Q: A phenylalanine sits on a loop at this site, beside a leucine. What protein is it part of, and what faces it?

The target is an SGNH hydrolase-type esterase domain-containing protein from Bacillaceae, with the sequence: MRYLAIGDGLCSGIGASFLSPGFIHRHARMAEEVLKERVSVTSIARSTYRSNDIYTLLEEKRVKDAMKDSGIIVLSAGHQDYIDAMNKYKENKNETEFFRSLKTCKSNIDDIVQKIKDMKSEQNDKYMLIILGLHNPYPEDENAEKWIKNFNRYMESMARKPPIYALNIHQYFKGEEEKWCTRDLLYPNNDGHRELARKMHEIGYAAIHEEVPVNK

The starting minibinder has 63 residues: MTREERERRIRELEEELRRLYRRLMEIMERNGGKKPEYEVDPELFERYQSLKDEYVDVLRRLR

A: That is the target's Phe18, met by Leu17, Arg18 and Tyr21 of the binder's first helix and Tyr48 of its second. The second helix also runs past the target's Ser12, His25 and Arg46. All structures and binding effects here are computed predictions, not measurements.

Q: Is Tyr38 to Met, in the binder's connecting loop, a gain-of-affinity substitution?

A: No, it reduces predicted affinity. Tyr38 rests against the target's Ile14 and Tyr187, which may favor a ring over a flexible chain. The variant cannot be placed reliably, so its contacts are unknown.

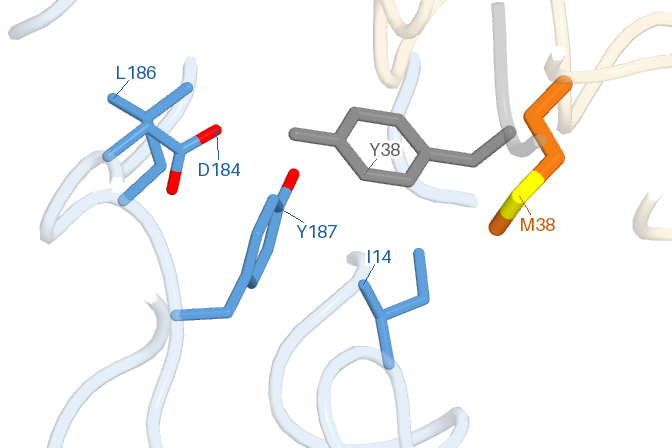
Tyr38 to Met near target Ile14 and Tyr187, with the old side chain gray, the new one orange and target residues blue. The close-ups each come from a single predicted structure, whose polar contacts are dashed; the description keeps to bonds found in a majority of the models.

Q: Is the interaction likely to be reinforced by Tyr38 to Val with Glu46 to Gln?

A: No, it is predicted to be undermined, with no dependable pose. Valine removes the ring, and neutral glutamine cannot keep Glu46's salt bridge to the target's Arg46. Either could be responsible.

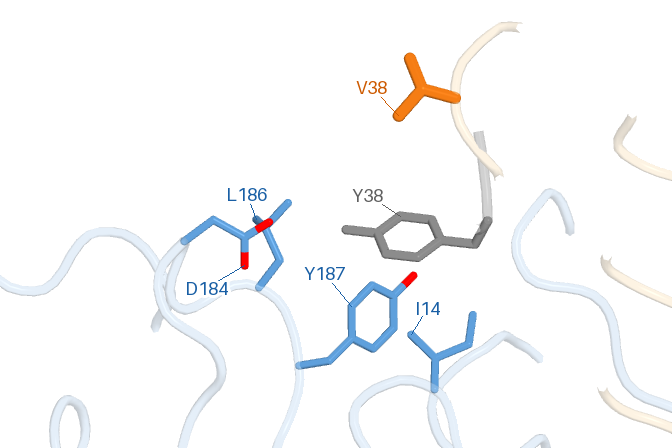
Tyr38 to Val, overlaid on the earlier pose near target Ile14 and Tyr187.

Q: If the binder carried Tyr48 to Ile, Asp53 to Leu, Arg60 to Val and Leu62 to Ala, would binding get stronger?

A: No, it is expected to weaken, and the binder's placement is uncertain. These second-helix changes alter side chains lying against the target's Phe18 and His25. That may outweigh any relief from removing Arg60's charge near the target's Arg38.

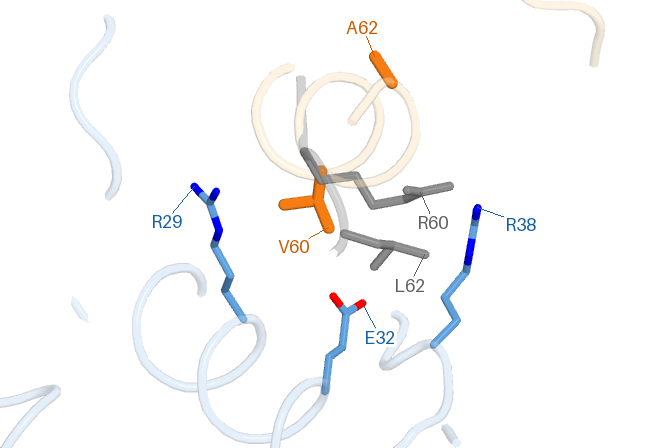
Arg60 to Val and Leu62 to Ala, overlaid on the earlier pose near target Arg29, Glu32 and Arg38.

Q: Do Lys35 to Ile and Glu46 to Asp bring a gain in affinity?

A: No, computed affinity falls, so the starting design remains the running best. Loop residue Lys35 has no lasting target contact, while aspartate shortens the acid facing the target's Arg46. Without a reliable pose, the cause is unclear.

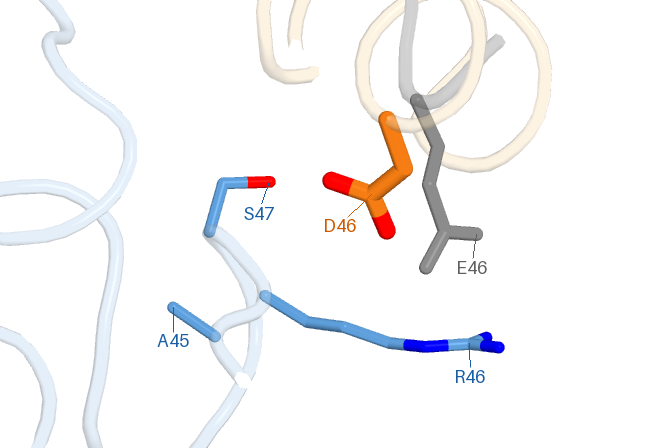
Glu46 to Asp near target Ala45, Arg46 and Ser47.

Q: Is Val56 to Phe likely to reinforce the interaction?

A: Yes, it is predicted to, and this becomes the running best. From the second helix, valine touches the target's Pro21 and His25; phenylalanine also reaches its Leu19 and Ser20. The larger ring plausibly fills this patch better, although binder Lys52 loses its hydrogen bonds to that loop's backbone.

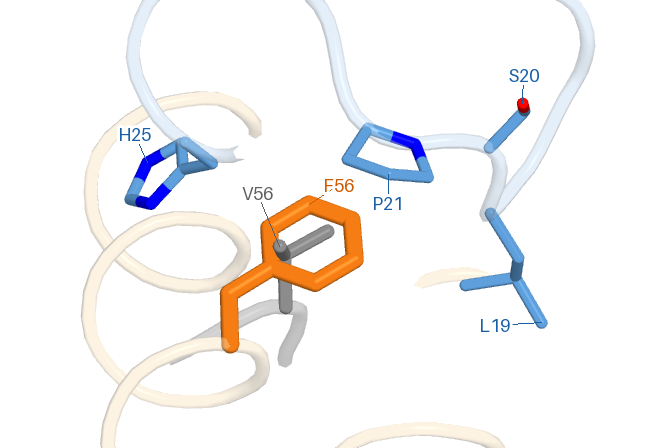
Val56 to Phe near target Leu19, Ser20, Pro21 and His25.

Q: With Arg18 to Lys and Asp57 to Thr added, would binding get stronger?

A: No, modelled binding stays about the same, and neither is kept. Lysine lies against the target's Phe18 as arginine does, and threonine, like aspartate, only grazes the target.

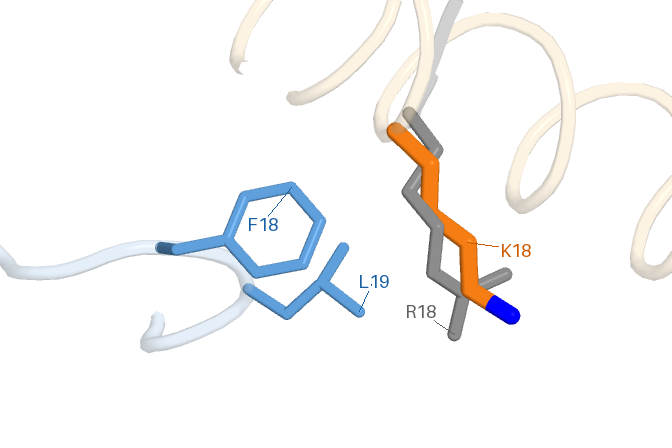
Arg18 to Lys near target Phe18 and Leu19.

Q: Is affinity gained with Tyr21 to Asn, Ile27 to Val, Tyr48 to Phe and Arg61 to Ala?

A: No, predicted affinity drops sharply, and no trustworthy pose emerges. Both tyrosines touch the target's Phe18, Arg61 meets the target's Arg38, and Ile27 has no stable contact. Trading Tyr21's ring for a small amide is a plausible cause, but it is not isolated.

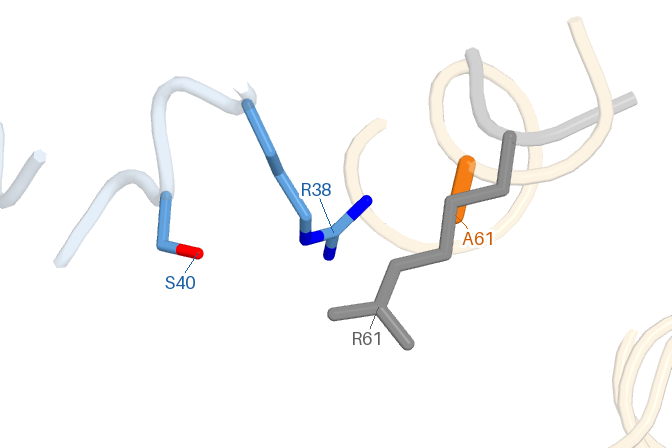
Arg61 to Ala near target Arg38 and Ser40.

Q: Is Glu46 to Asp alone likely to reinforce the interaction?

A: No, the prediction leaves it about as is, so Glu46 stays. The shorter acid still forms the salt bridge with the target's Arg46. This casts suspicion on Lys35 to Ile in the earlier pair, though that variant lacks Phe56.

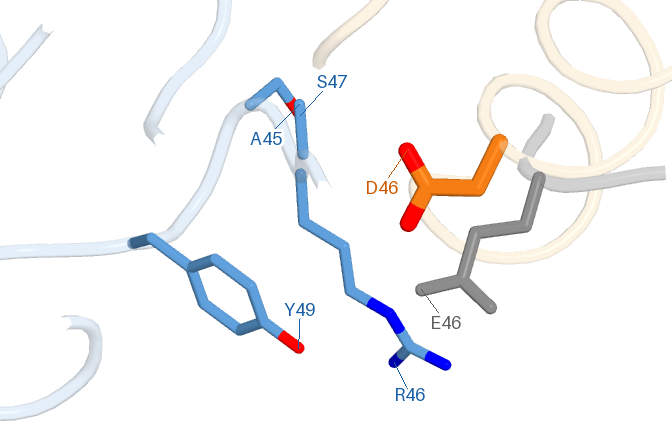
Glu46 to Asp near target Arg46, Ser47 and Tyr49.

Q: If the binder carried Tyr38 to Ile and Asp57 to Asn, would it bind more strongly?

A: Yes, predicted binding strengthens, and both enter the running best. Ile38 gives up contact with the target's Ile14, Ser47 and Tyr187. But where Asp57 only brushes a target strand, Asn57 settles against its Ser40 and hydrogen-bonds to its Val41 backbone. An amide can donate a hydrogen bond that a carboxylate cannot, which may explain the gain.

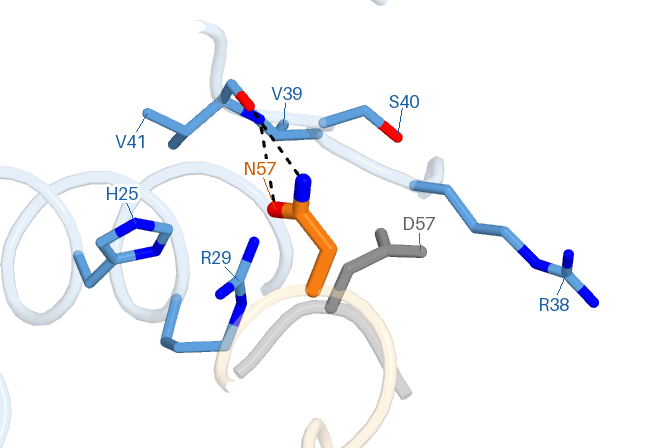
Asp57 to Asn near target Val39, Ser40 and Val41.

Q: Is Pro42 to Ala a gain-of-affinity substitution?

A: No, computed affinity is essentially unchanged, and proline stays. Early in the second helix, it leans on the target's Arg46, which alanine hardly reaches. That contact seems to matter little.

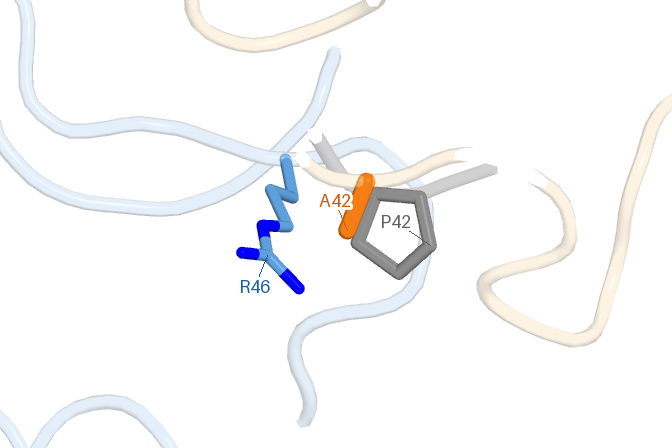
Pro42 to Ala near target Arg46.

Q: Is the interaction likely to be reinforced by Ile38 to Tyr, Pro42 to Ala, Val58 to Leu and Arg63 to Ala?

A: Yes, the modelled interaction is reinforced, and all four carry forward. Tyr38 regains the target's Ile14, Ser47 and Tyr187, including a backbone hydrogen bond with Ser47. Ala42 touches the target's Arg46, while positions 58 and 63 make no steady contact. The restored ring is the likeliest contributor, though its share cannot be separated.

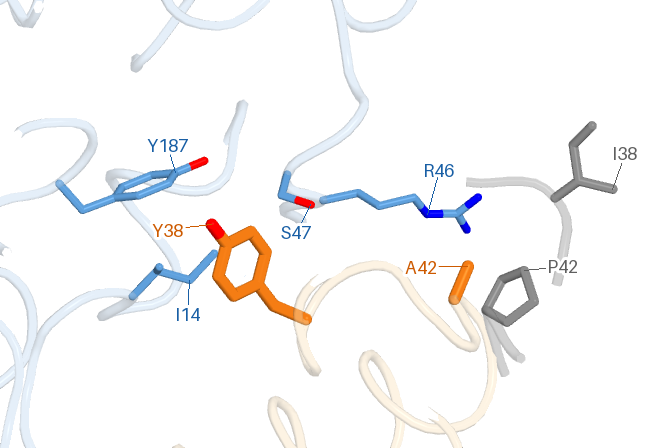
Ile38 to Tyr and Pro42 to Ala near target Ile14, Arg46, Ser47 and Tyr187, with the old binder overlaid on the new pose.

Q: Would binding get stronger with Tyr48 to Leu, Phe56 to Trp, Arg60 to Ala and Arg61 to Gln?

A: No, it is predicted to weaken instead. In the running best, Arg60 forms a salt bridge with the target's Glu32 and hydrogen-bonds to its His25 and Val39 backbone; alanine merely touches the target's Arg29. Leu48 also loses the target's Phe18. Trp56 and Gln61 retain their predecessors' partners, so positions 48 and 60 look more responsible.

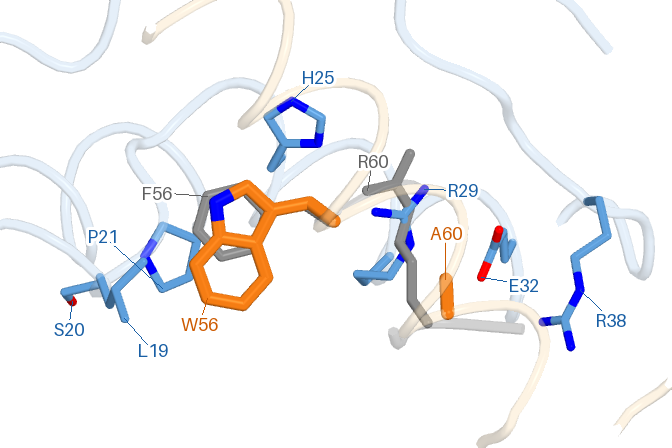
Arg60 to Ala and Phe56 to Trp near target Pro21, His25, Arg29 and Glu32.

Q: Does Lys52 to Glu raise affinity?

A: No, it greatly reduces predicted affinity, leaving no credible pose. Lys52, midway along the second helix, hydrogen-bonds to the backbone of the target's Ser12. Glutamate cannot donate that bond, and its negative charge probably sits poorly near backbone oxygens.

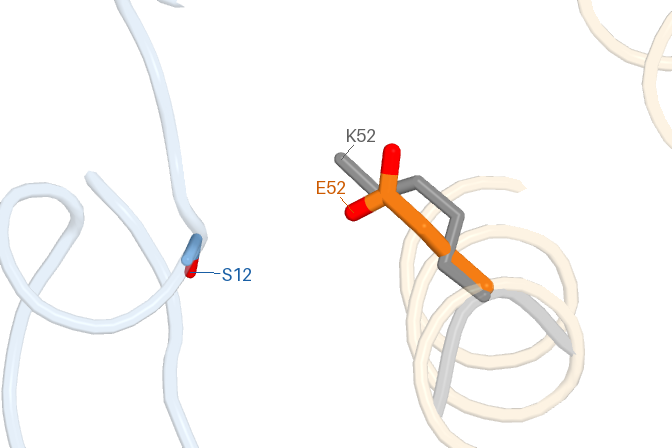
Lys52 to Glu, overlaid on the earlier pose near target Ser12.

Q: Are Asn31 to His, Glu37 to Leu, Val40 to Ser and Asn57 to Asp likely to reinforce the interaction?

A: No, it is predicted to be severely undermined. The first three positions have no persistent target contact before or after. Asp57 loses the hydrogen bond to the target's Val41 backbone, and binder Gln49 loses its bonds to the target's Ser12 and Ala45. This again suggests the amide at 57 matters, without isolating it.

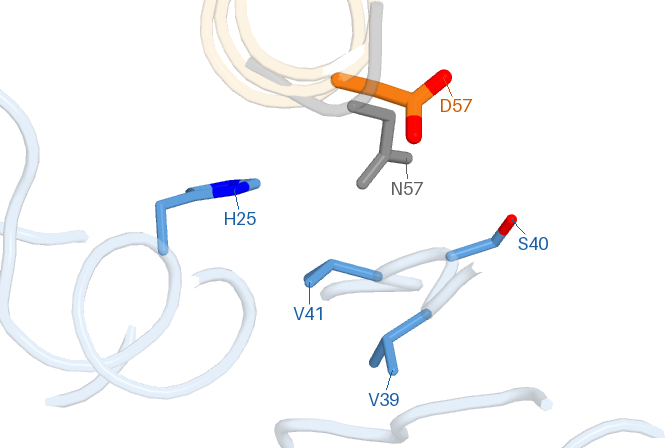
Asn57 to Asp near target Val39, Ser40 and Val41.

Q: If the binder carried Arg18 to Glu, would binding get stronger?

A: No, expected binding stays about the same, and Arg18 remains. Glutamate rests on the target's Phe18 as arginine and lysine do, suggesting that the side chain's carbon stretch matters more than its charge.

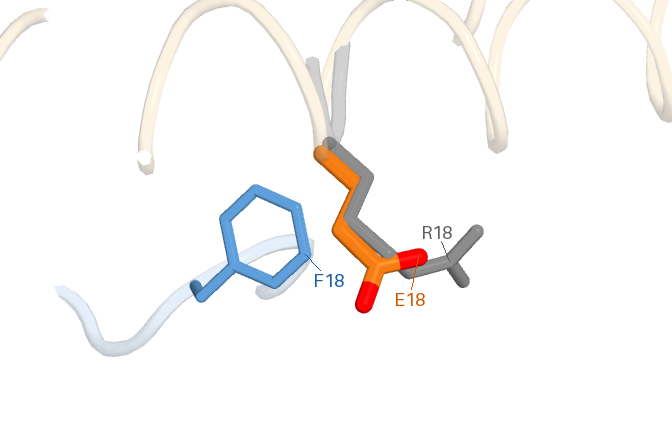
Arg18 to Glu near target Phe18.

Q: Are Leu17 to Arg and Phe45 to Leu a gain-of-affinity pair?

A: No, computed affinity falls steeply. Arg17 keeps the target's Phe18 and hydrogen-bonds to its backbone, but loses neighboring Leu19. Leu45 loses the ring's contacts with the target's Ser12 and Ile14. Both reduce nonpolar packing, so either could account for the drop.

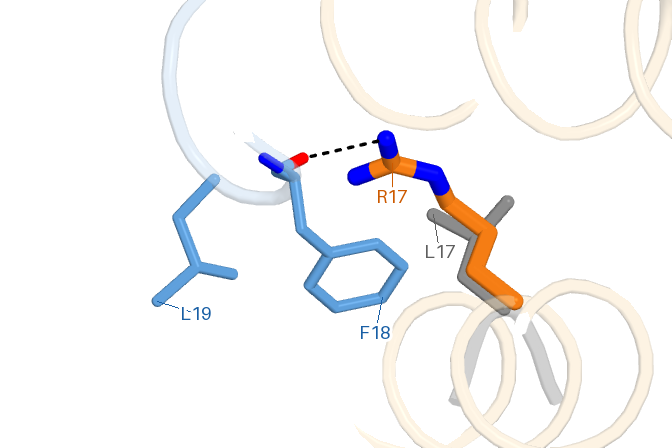
Leu17 to Arg near target Phe18 and Leu19.

Q: Is Arg61 to Ala alone likely to reinforce the interaction?

A: Yes, the prediction is a reinforced interaction, making this the running best. Near the second helix's end, alanine still touches the target's Arg38 but brings no positive charge, presumably relieving repulsion. The earlier large loss involving this substitution therefore probably comes from its companions.

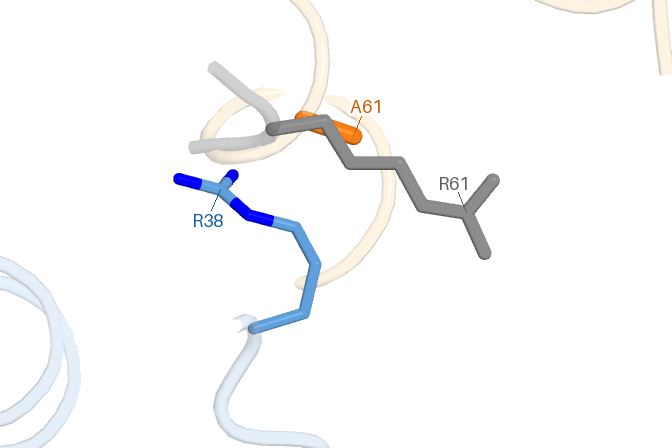
Arg61 to Ala near target Arg38.

Q: Would binding get stronger with Met25 to Gln and Tyr38 to Ile?

A: No, modelled binding weakens, and neither is kept. Position 25, in the first helix, has no steady target contact either way. Ile38 again forfeits the target's Ile14, Ser47 and Tyr187, suggesting that its earlier pairing with Asn57 gains despite the isoleucine.

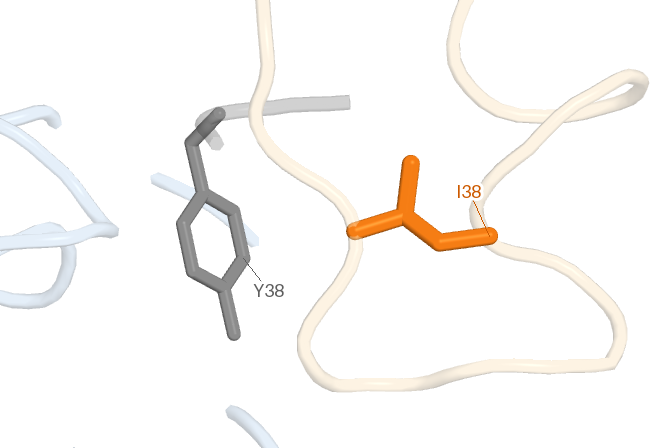
Tyr38 to Ile, with the old binder overlaid on the new pose and no target residue close enough to draw.

Q: Which design is best overall?

A: The one combining Pro42 to Ala, Val56 to Phe, Asp57 to Asn, Val58 to Leu, Arg61 to Ala and Arg63 to Ala. It has a confidently modelled interface and is predicted to bind far better than the start.

Its sequence is: MTREERERRIRELEEELRRLYRRLMEIMERNGGKKPEYEVDAELFERYQSLKDEYFNLLRALA

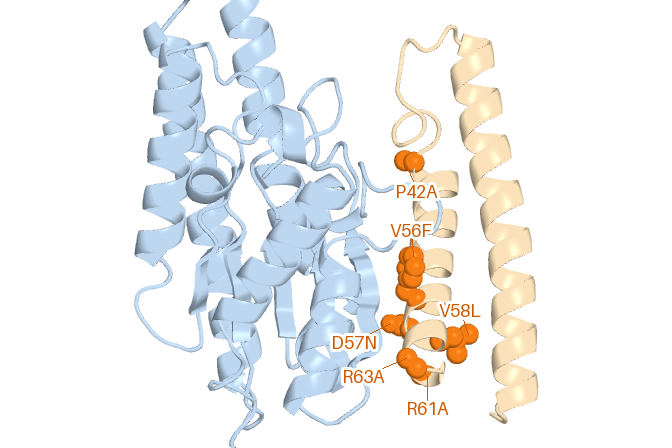
The final complex, with the target pale blue, the binder pale orange and side chains that differ from the start as orange spheres.

Q: What does this target want from a binder?

A: The predictions favor nonpolar cover for the target's loops: binder Leu17, Tyr21 and Tyr48 around target Phe18, aromatic rings at binder positions 38 and 45 against target Ile14, and binder Phe56 across target Leu19, Pro21 and His25.

They also favor hydrogen-bond donors facing the target's backbone, namely binder Lys52, Asn57 and Arg60, the last also pairing with target Glu32. Beside target Arg38, binder position 61 does better small and neutral. Either acid serves at binder position 46, and position 18 tolerates either charge.

They argue against acids at binder positions 52 and 57, arginine at 61, and replacing the interface rings with nonaromatic side chains. The preferences at 38, 52, 56 and 61 have support from single substitutions; the other gains and losses are inferred from combined changes.